Engineer: The target is bacterial dephospho-CoA kinase: MLVIGLTGGIGTGKSEVARLLKAQGAALVGADELGHEAYKPQSKGWHQVVEAFGPEVLTSSGEVDRQTLGKIVFADRAKLEALNRIVHPLIGEAIRDRIGVLAQKGTAVVVVEAALLLEAGWDVHVDEIWVTVAAEDEAVARAVSRGRLTEEEARVRVRSQMAQEDRVERASVVIDNNGSLEELQGRIASLWRQRIDQKP

The starting minibinder is: SRRRIRRLRARLRRLRRQYRALLRREARFLRRFRSSGISQQDYVVFMRFINDWLDEVEDEINRVSDELERARRRQ

Structure prediction before any mutation:
């Protein structure tokens, strides 16, 4: 089984590449989705957050109130570290467990999709690191074309992340996404044939 | 109705202000990280938390924007 860690900056098409790899036959593990699930009521993470921060961080419906929790952890470094000690291991466990289940099913290729793959050290779970890249102007244009951000807002967000060059340095495969969707599809199909279908 | 459109517009404006405030907080944090004032663990926790929150607000902006567009079309 080949485990691919897929990462890339905002607007580089990471999610679209994940979708195209799934269409080729890969199973997806969304690490960002697992992060959201860590706070769901009755989850292990939810119980640990309530134990560490008290029920005051819950809404009346029993969900973690992100605004209340945010005020605490952004004001207090020790509280930020406490939250990390709860959530980071749970996401790592969830990634490993999902990969294990897929291996038992005879899955050929797994894609772990994570925006912070490298920063979080989750690359220890993967065999190869694949990085999506795009020119800043193209990444900004894509963020704006979804119709919800201004150009200024999109540019700030694109620029706030790890430098693209630093990600590329760690990459086994670099996926350039400056062209059309059809070009990206062709690139992904070609990569699949070269690295997946032709493996012994 | 016109009342619903006004409420949706007001909510959208509040959400966009919240989004911009989160972007400014992210930018301040990253400046401190680059100056070696914040550990790698703190960076990951902060970036995960702020990115999750930005994504949540962006999703709500998109949902409210879609609702507003539908309300305008029915008027």
């Amino acid at each position: 089984m080949l485990v691919i860690g897929l990462t890339g900056g905002i607007g580089t098409g990471k999610s679209e590449v994940a979708r195209l790899l799934k269409a080729q036959g890969a199973a997806l593990v969304g690490a960002d989705e697992l992060g959201h699930e860590a706070y769901k009521p009755q989850s292990k993470g939810w119980h640990q957050v309530v134990e560490a921060f008290g029920p005051e961080v819950l809404t009346s419906s029993g969900e973690v109130d992100r605004q209340t929790l945010g005020k605490i952890v952004f004001a207090d470094r020790a509280k930020l570290e406490a939250l990390n000690r709860i959530v980071h291991p749970l996401i790592g466990e969830a990634i490993r467990d999902r990969i294990g289940v897929l291996a038992q099913k005879g899955t050929a290729v797994v894609v772990v999709e994570a925006a912070l793959l490298l920063e979080a050290g989750w690359d220890v779970h993967v065999d190869e690191i694949w990085v999506t890249v795009a020119a800043e102007d193209e990444a900004v244009a894509r963020a704006v074309s979804r119709g919800r951000l201004t150009e200024e807002e999109a540019r700030v967000r694109v620029r706030s992340q790890m430098a693209q060059e630093d990600r590329v340095e760690r990459a086994s495969v670099v996926i350039d996404n400056n062209g059309s969707l059809e070009e990206l599809q062709g690139r992904i199909a070609s990569l699949w044939r070269q690295r997946i279908d032709q493996k012994p | 109705s016109r009342r619903r459109i006004r409420r949706l517009r007001a909510r959208l404006r509040r959400l966009r202000r919240q989004y911009r405030a989160l972007l400014r907080r992210e930018a301040r944090f990253l400046r401190r990280f680059r100056s070696s004032g914040i550990s790698q663990q703190d960076y990951v926790v902060f970036m995960r938390f702020i990115n999750d929150w930005l994504d949540e607000v962006e999703d709500e902006i998109n949902r409210v924007s879609d609702e507003l567009e539908r309300a305008r079309r029915r008027q």

All structures and binding outcomes here are computed, not measured.

Engineer: The first variant changes the binder with L23→K and N62→G. L23 rests against target E153 and R157, and N62 hydrogen-bonds to target R148. Is the predicted effect on affinity positive, negative or null?

Analyst: Negative, so the starting design remains the parent. No reliable pose emerges. Lysine may be repelled by R157, or glycine may loosen the helix.

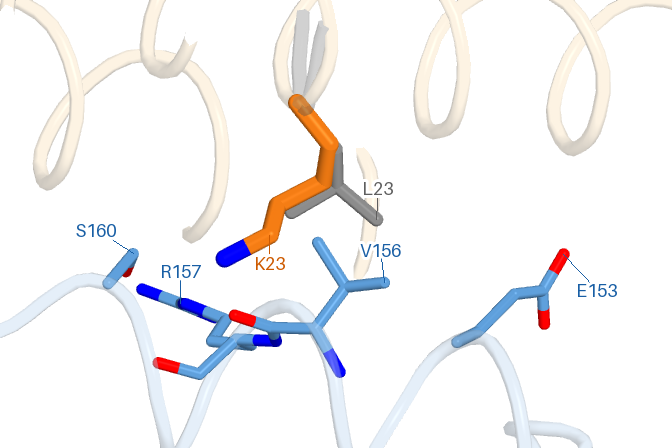
L23→K overlaid on the parent's pose near E153, V156, R157 and S160, with the old side chain gray, the new one orange and target residues blue. Each close-up shows one of several predicted models, with close polar atoms joined by dashes; only those that persist from model to model count as bonds in the text.

Engineer: Any binding penalty from L30→K with I61→R? L30 lies against target S160, while I61 only grazes target R148.

Analyst: None; the prediction is a bonus, and this becomes the parent. K30 hydrogen-bonds to the target backbone at S160, and R61 does so at R148 while forming a salt bridge with E153. Both long, positive side chains find polar partners, so either may be responsible.

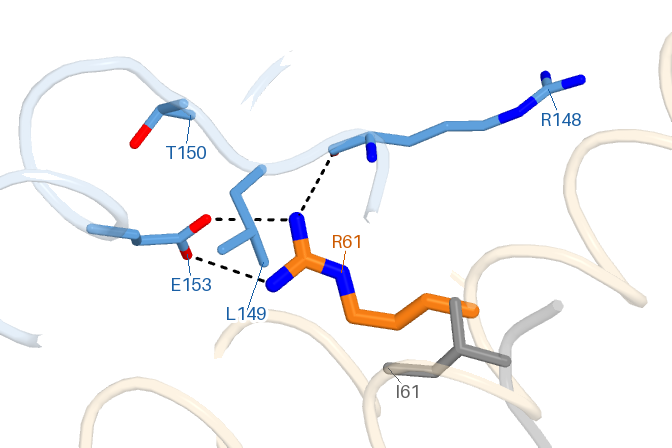
I61→R beside target R148, L149, T150 and E153.

Engineer: Suppose R48→F is introduced, where the arginine just brushes target G35, V87, I91 and L116. What happens to binding?

Analyst: It likely improves, and F48 is carried forward. The ring settles against target D32, G35 and H36. Glycine leaves room on a helix surface, which a flat ring probably covers better than a flexible, charged chain.

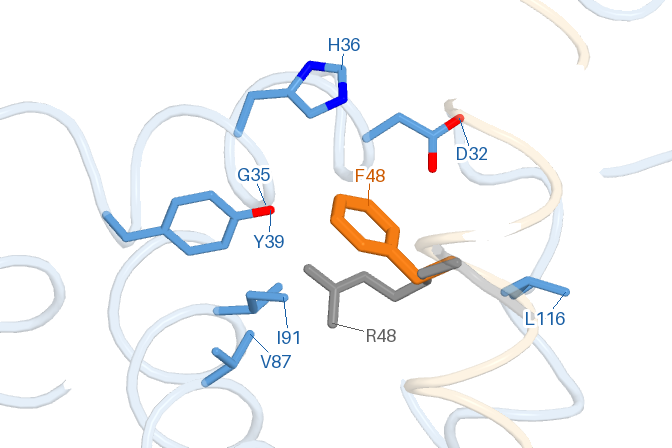
R48→F among target D32, G35, H36, V87, I91 and L116.

Engineer: Y19 touches target L149 and E153 and hydrogen-bonds to R157; E58 forms a salt bridge with that arginine. Does Y19→W with E58→D make association less stable?

Analyst: Yes, it is modelled as less stable, so both are dropped. W19 keeps the packing without the hydrogen bond, and the shorter D58 hardly reaches R157. Losing these polar links to R157 is a plausible cause.

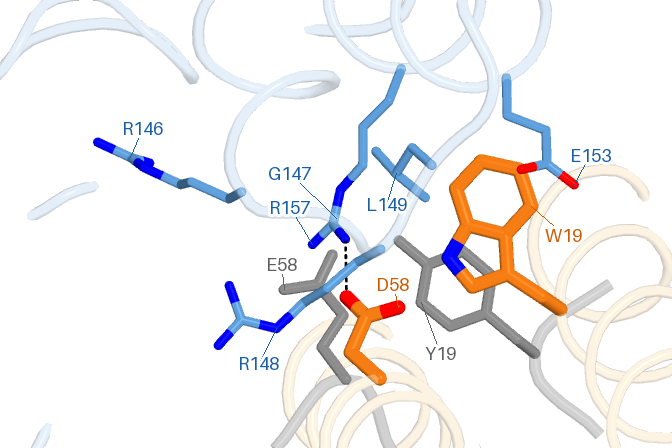
Y19→W and E58→D near target L149, E153 and R157.

Engineer: Next come D42→E and M47→R. D42 touches target L80 and sits close to the like-charged E81, and M47 contacts target L116. Is the effect positive, negative or null?

Analyst: Positive in the prediction, making this the new parent. E42 is still near E81, but now forms a salt bridge with target R77 and touches N84. R47 keeps the L116 contact. Glutamate's extra reach may explain the gain, though R47 could contribute.

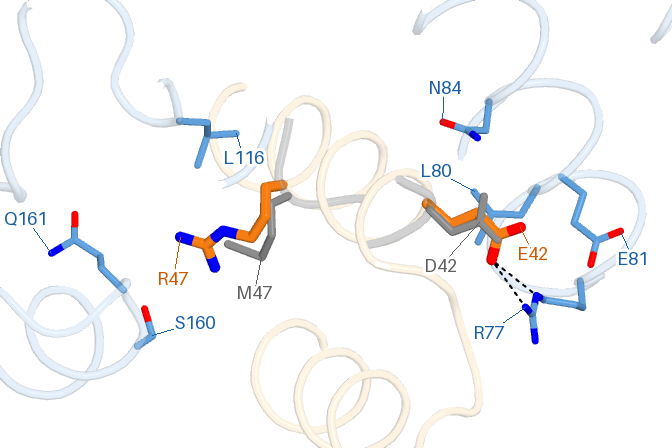
D42→E and M47→R with target R77, L80, E81, N84 and L116.

Engineer: D52 hydrogen-bonds to target H36 and pairs with R66, while R61 holds target E153 and the R148 backbone. Is there a penalty for D52→H with R61→G?

Analyst: Yes, a large predicted one, and the parent stands. H52 hydrogen-bonds to H36 and R66, and G61's backbone bonds to R148, but both salt bridges disappear. Hydrogen bonds may be poor substitutes for those charge pairs, and glycine may also destabilize the helix.

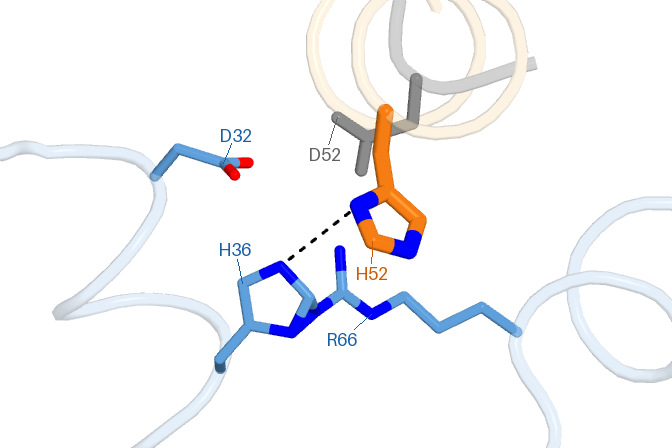
D52→H next to target D32, H36 and R66.

Engineer: Suppose we make K30→L and E58→K, replacing the partners of the target's S160 backbone and R157. How does binding respond?

Analyst: It probably weakens sharply, so neither is kept. There is no trustworthy pose to inspect. The starting design tolerates L30, so I suspect chiefly K58, which would present a positive charge to R157.

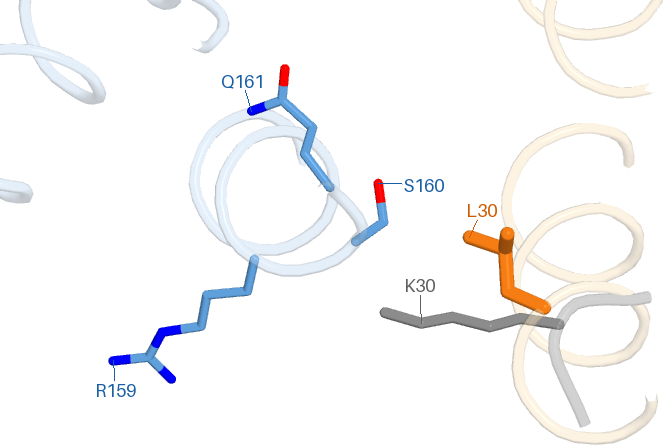
K30→L overlaid on the parent's pose by target R159, S160 and Q161.

Engineer: E42 pairs with target R77 and touches L80, E81 and N84. Does E42→V alone destabilize the complex?

Analyst: Yes, greatly, according to the prediction, and E42 stays. Valine touches L80, E81 and N84 but cannot pair with R77, and binder V45 loses contact with target F74 and L80. The salt bridge seems to be worth more than relief from E81's like charge.

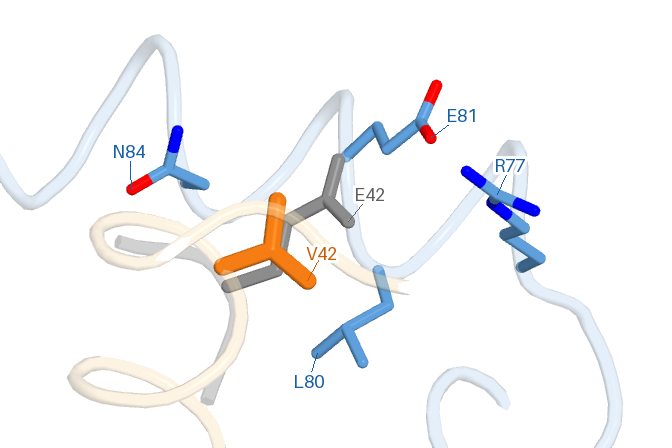
E42→V facing target R77, L80, E81 and N84.

Engineer: In the binder's loop, I38 leans on target R77 and S39 skims it. Are I38→V and S39→E together positive, negative or null for affinity?

Analyst: Negative, as computed, so the loop is left alone. V38 still touches R77, but E39 finds no lasting partner, and binder G37 loses its backbone hydrogen bond to R77. A subtly displaced loop may be the cause.

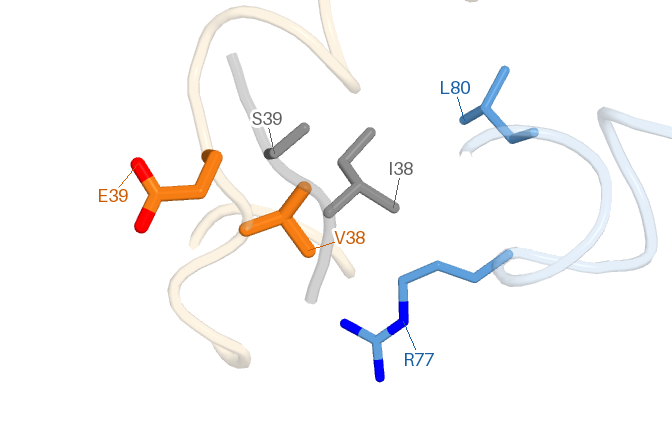
I38→V and S39→E near target R77 and L80.

Engineer: Does binding pay a price for I38→V with R47→S? The old residues contact target R77 and L116, respectively.

Analyst: A steep one is predicted, and the parent is unchanged. V38 now scarcely meets R77, although S47 still touches L116. Binder Q41 also loses a hydrogen bond to target H88. Shortening both side chains may loosen the fit, but their shares are unclear.

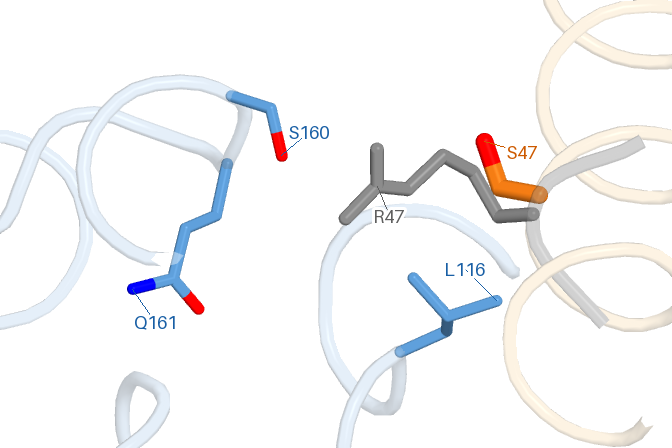
R47→S by target L116, S160 and Q161.

Engineer: Suppose R32→N accompanies R47→E. R32 only glances off target F74, and R47 lies on target L116. What becomes of binding?

Analyst: It probably weakens, so both arginines remain. N32 has no stable contact, and E47 largely leaves L116. Position 47 may prefer a long side chain without negative charge, though no variant changes it alone.

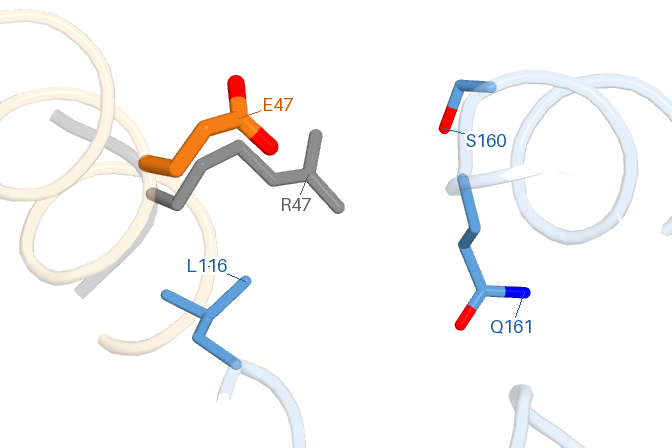
R47→E by target L116, S160 and Q161.

Engineer: L54 rests on target R157, while N62 touches target G147 and R148 and hydrogen-bonds to the R146 backbone. Does L54→M with N62→A make association less stable?

Analyst: No, it is predicted to be more stable, and this becomes the parent. M54 stays on R157, A62 makes only faint contact, and binder K30 adds a hydrogen bond to the target backbone at R159. The contacts don't clearly explain the gain; alanine's preference for helices may help.

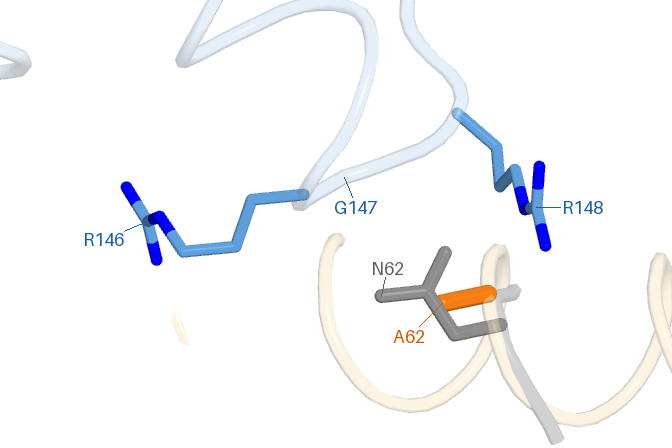
N62→A opposite target R146, G147 and R148.

Engineer: R20 is at the fringe of target E153, and L23 nestles against E153, V156 and R157. Is the effect of R20→K with L23→Q positive, negative or null?

Analyst: Strongly negative in the model, so both are discarded. Neither new residue holds a contact, the binder shifts, and its Y19 leaves target L149 and E153. Both variants that make position 23 polar fare worse, suggesting that leucine anchors this helix, though each includes another change.

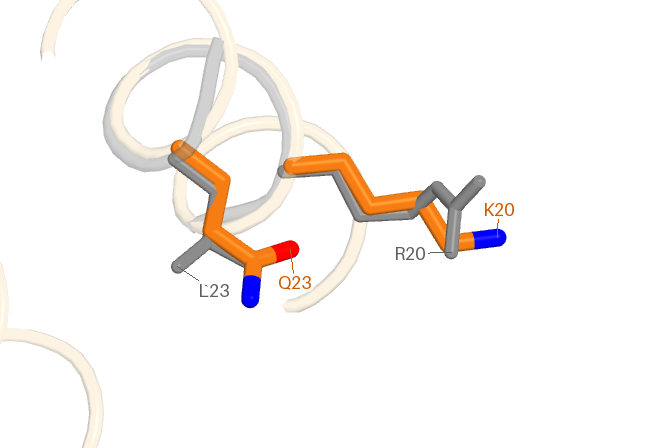
L23→Q and R20→K, with the old binder overlaid on the new pose and no target residue near enough to draw.

Engineer: Any penalty from D55→S with S65→P? D55 forms a salt bridge with target R157, and S65 touches target R148.

Analyst: Yes, a heavy predicted penalty, and the parent stays. No dependable pose is found. Serine gives up the charge that complements R157, and proline tends to break helices, so either could be to blame.

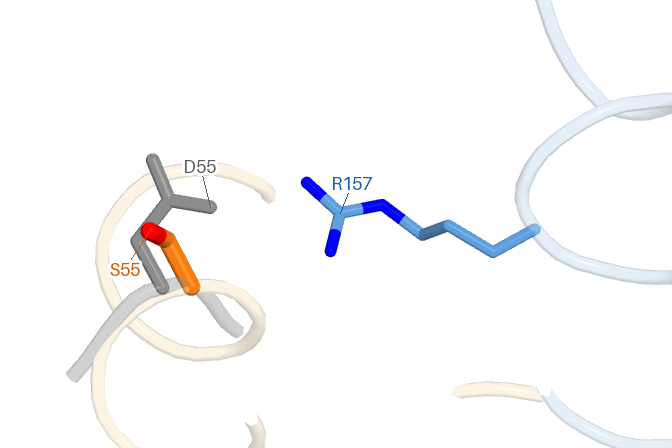
D55→S overlaid on the parent's pose beside target R157.

Engineer: Q41 hydrogen-bonds to target N84 and rests on H88. Suppose it becomes aspartate, Q41→D. What happens to binding?

Analyst: Probably little change at all, and Q41 is retained. The shorter D41 hardly touches either partner, which suggests those contacts are dispensable.

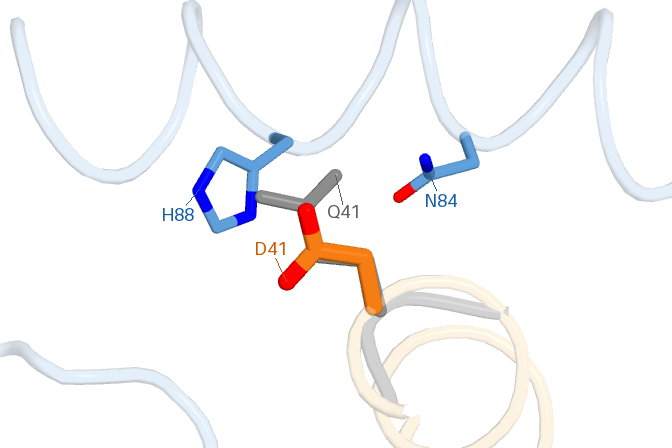
Q41→D near target N84 and H88.

Engineer: Now Q41→D, at that same N84 and H88 site, is paired with V45→T. V45 sits against target L80, L83 and N84. Is association less stable?

Analyst: No, predicted stability is about the same, and neither is adopted. D41 touches H88, while T45 preserves valine's contacts and adds a hydrogen bond to N84. Their similar shapes probably make threonine an easy substitute.

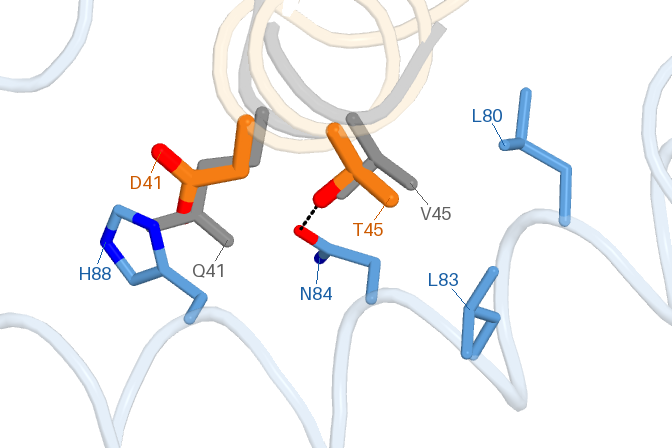
V45→T and Q41→D with target L80, L83, N84 and H88.

Engineer: What about V45→T, on that L80, L83 and N84 patch, with E69→D, where the glutamate has no regular target partner? Positive, negative or null?

Analyst: Null, by the prediction, so the parent stands. T45 again bonds to N84 and D69 pairs with target R148, but binder F48 loses target D32 and binder F49 loses target F74. The gains may offset the losses, or simply be worth little.

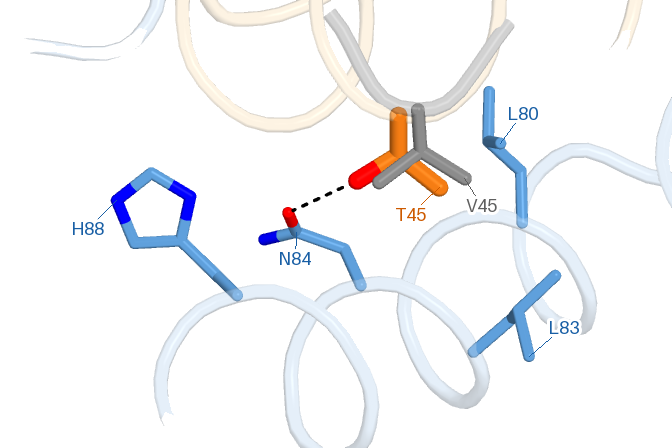
V45→T against target L80, L83, N84 and H88.

Engineer: Which design is best overall?

Analyst: The one carrying L30→K, D42→E, M47→R, R48→F, L54→M, I61→R and N62→A. It is predicted to bind far better than the start, with a confidently modelled interface. Its sequence is: SRRRIRRLRARLRRLRRQYRALLRREARFKRRFRSSGISQQEYVVFRFFINDWMDEVEDERARVSDELERARRRQ

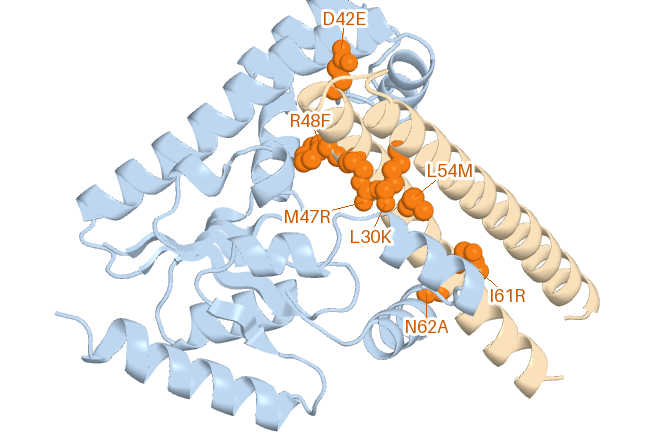
The final complex, with the target pale blue, the binder pale orange and side chains that differ from the start as orange spheres.

Engineer: What does this target want from a binder?

Analyst: The predictions favor well-placed charges around a nonpolar center. The clearest single-change evidence supports an aromatic ring at binder position 48, over target D32 and G35, and glutamate at 42, reaching target R77. Binder F29, F46, F49, I50 and W53 gather around target F74, though they are never varied.

Paired changes suggest keeping binder D55 and E58 for target R157, D52 for target R66, and R61 for target E153. They also favor K30 by the target's R159–S160 backbone, leucine at 23 against target V156, and a long side chain at 47 by target L116. Position 41 tolerates aspartate, 45 tolerates threonine, and 62 does well with alanine.

The predictions argue against shortening or reversing the acids facing R157, making position 23 polar, and putting glycine or proline into the helices. An added hydrogen bond or salt bridge does not by itself guarantee better predicted binding.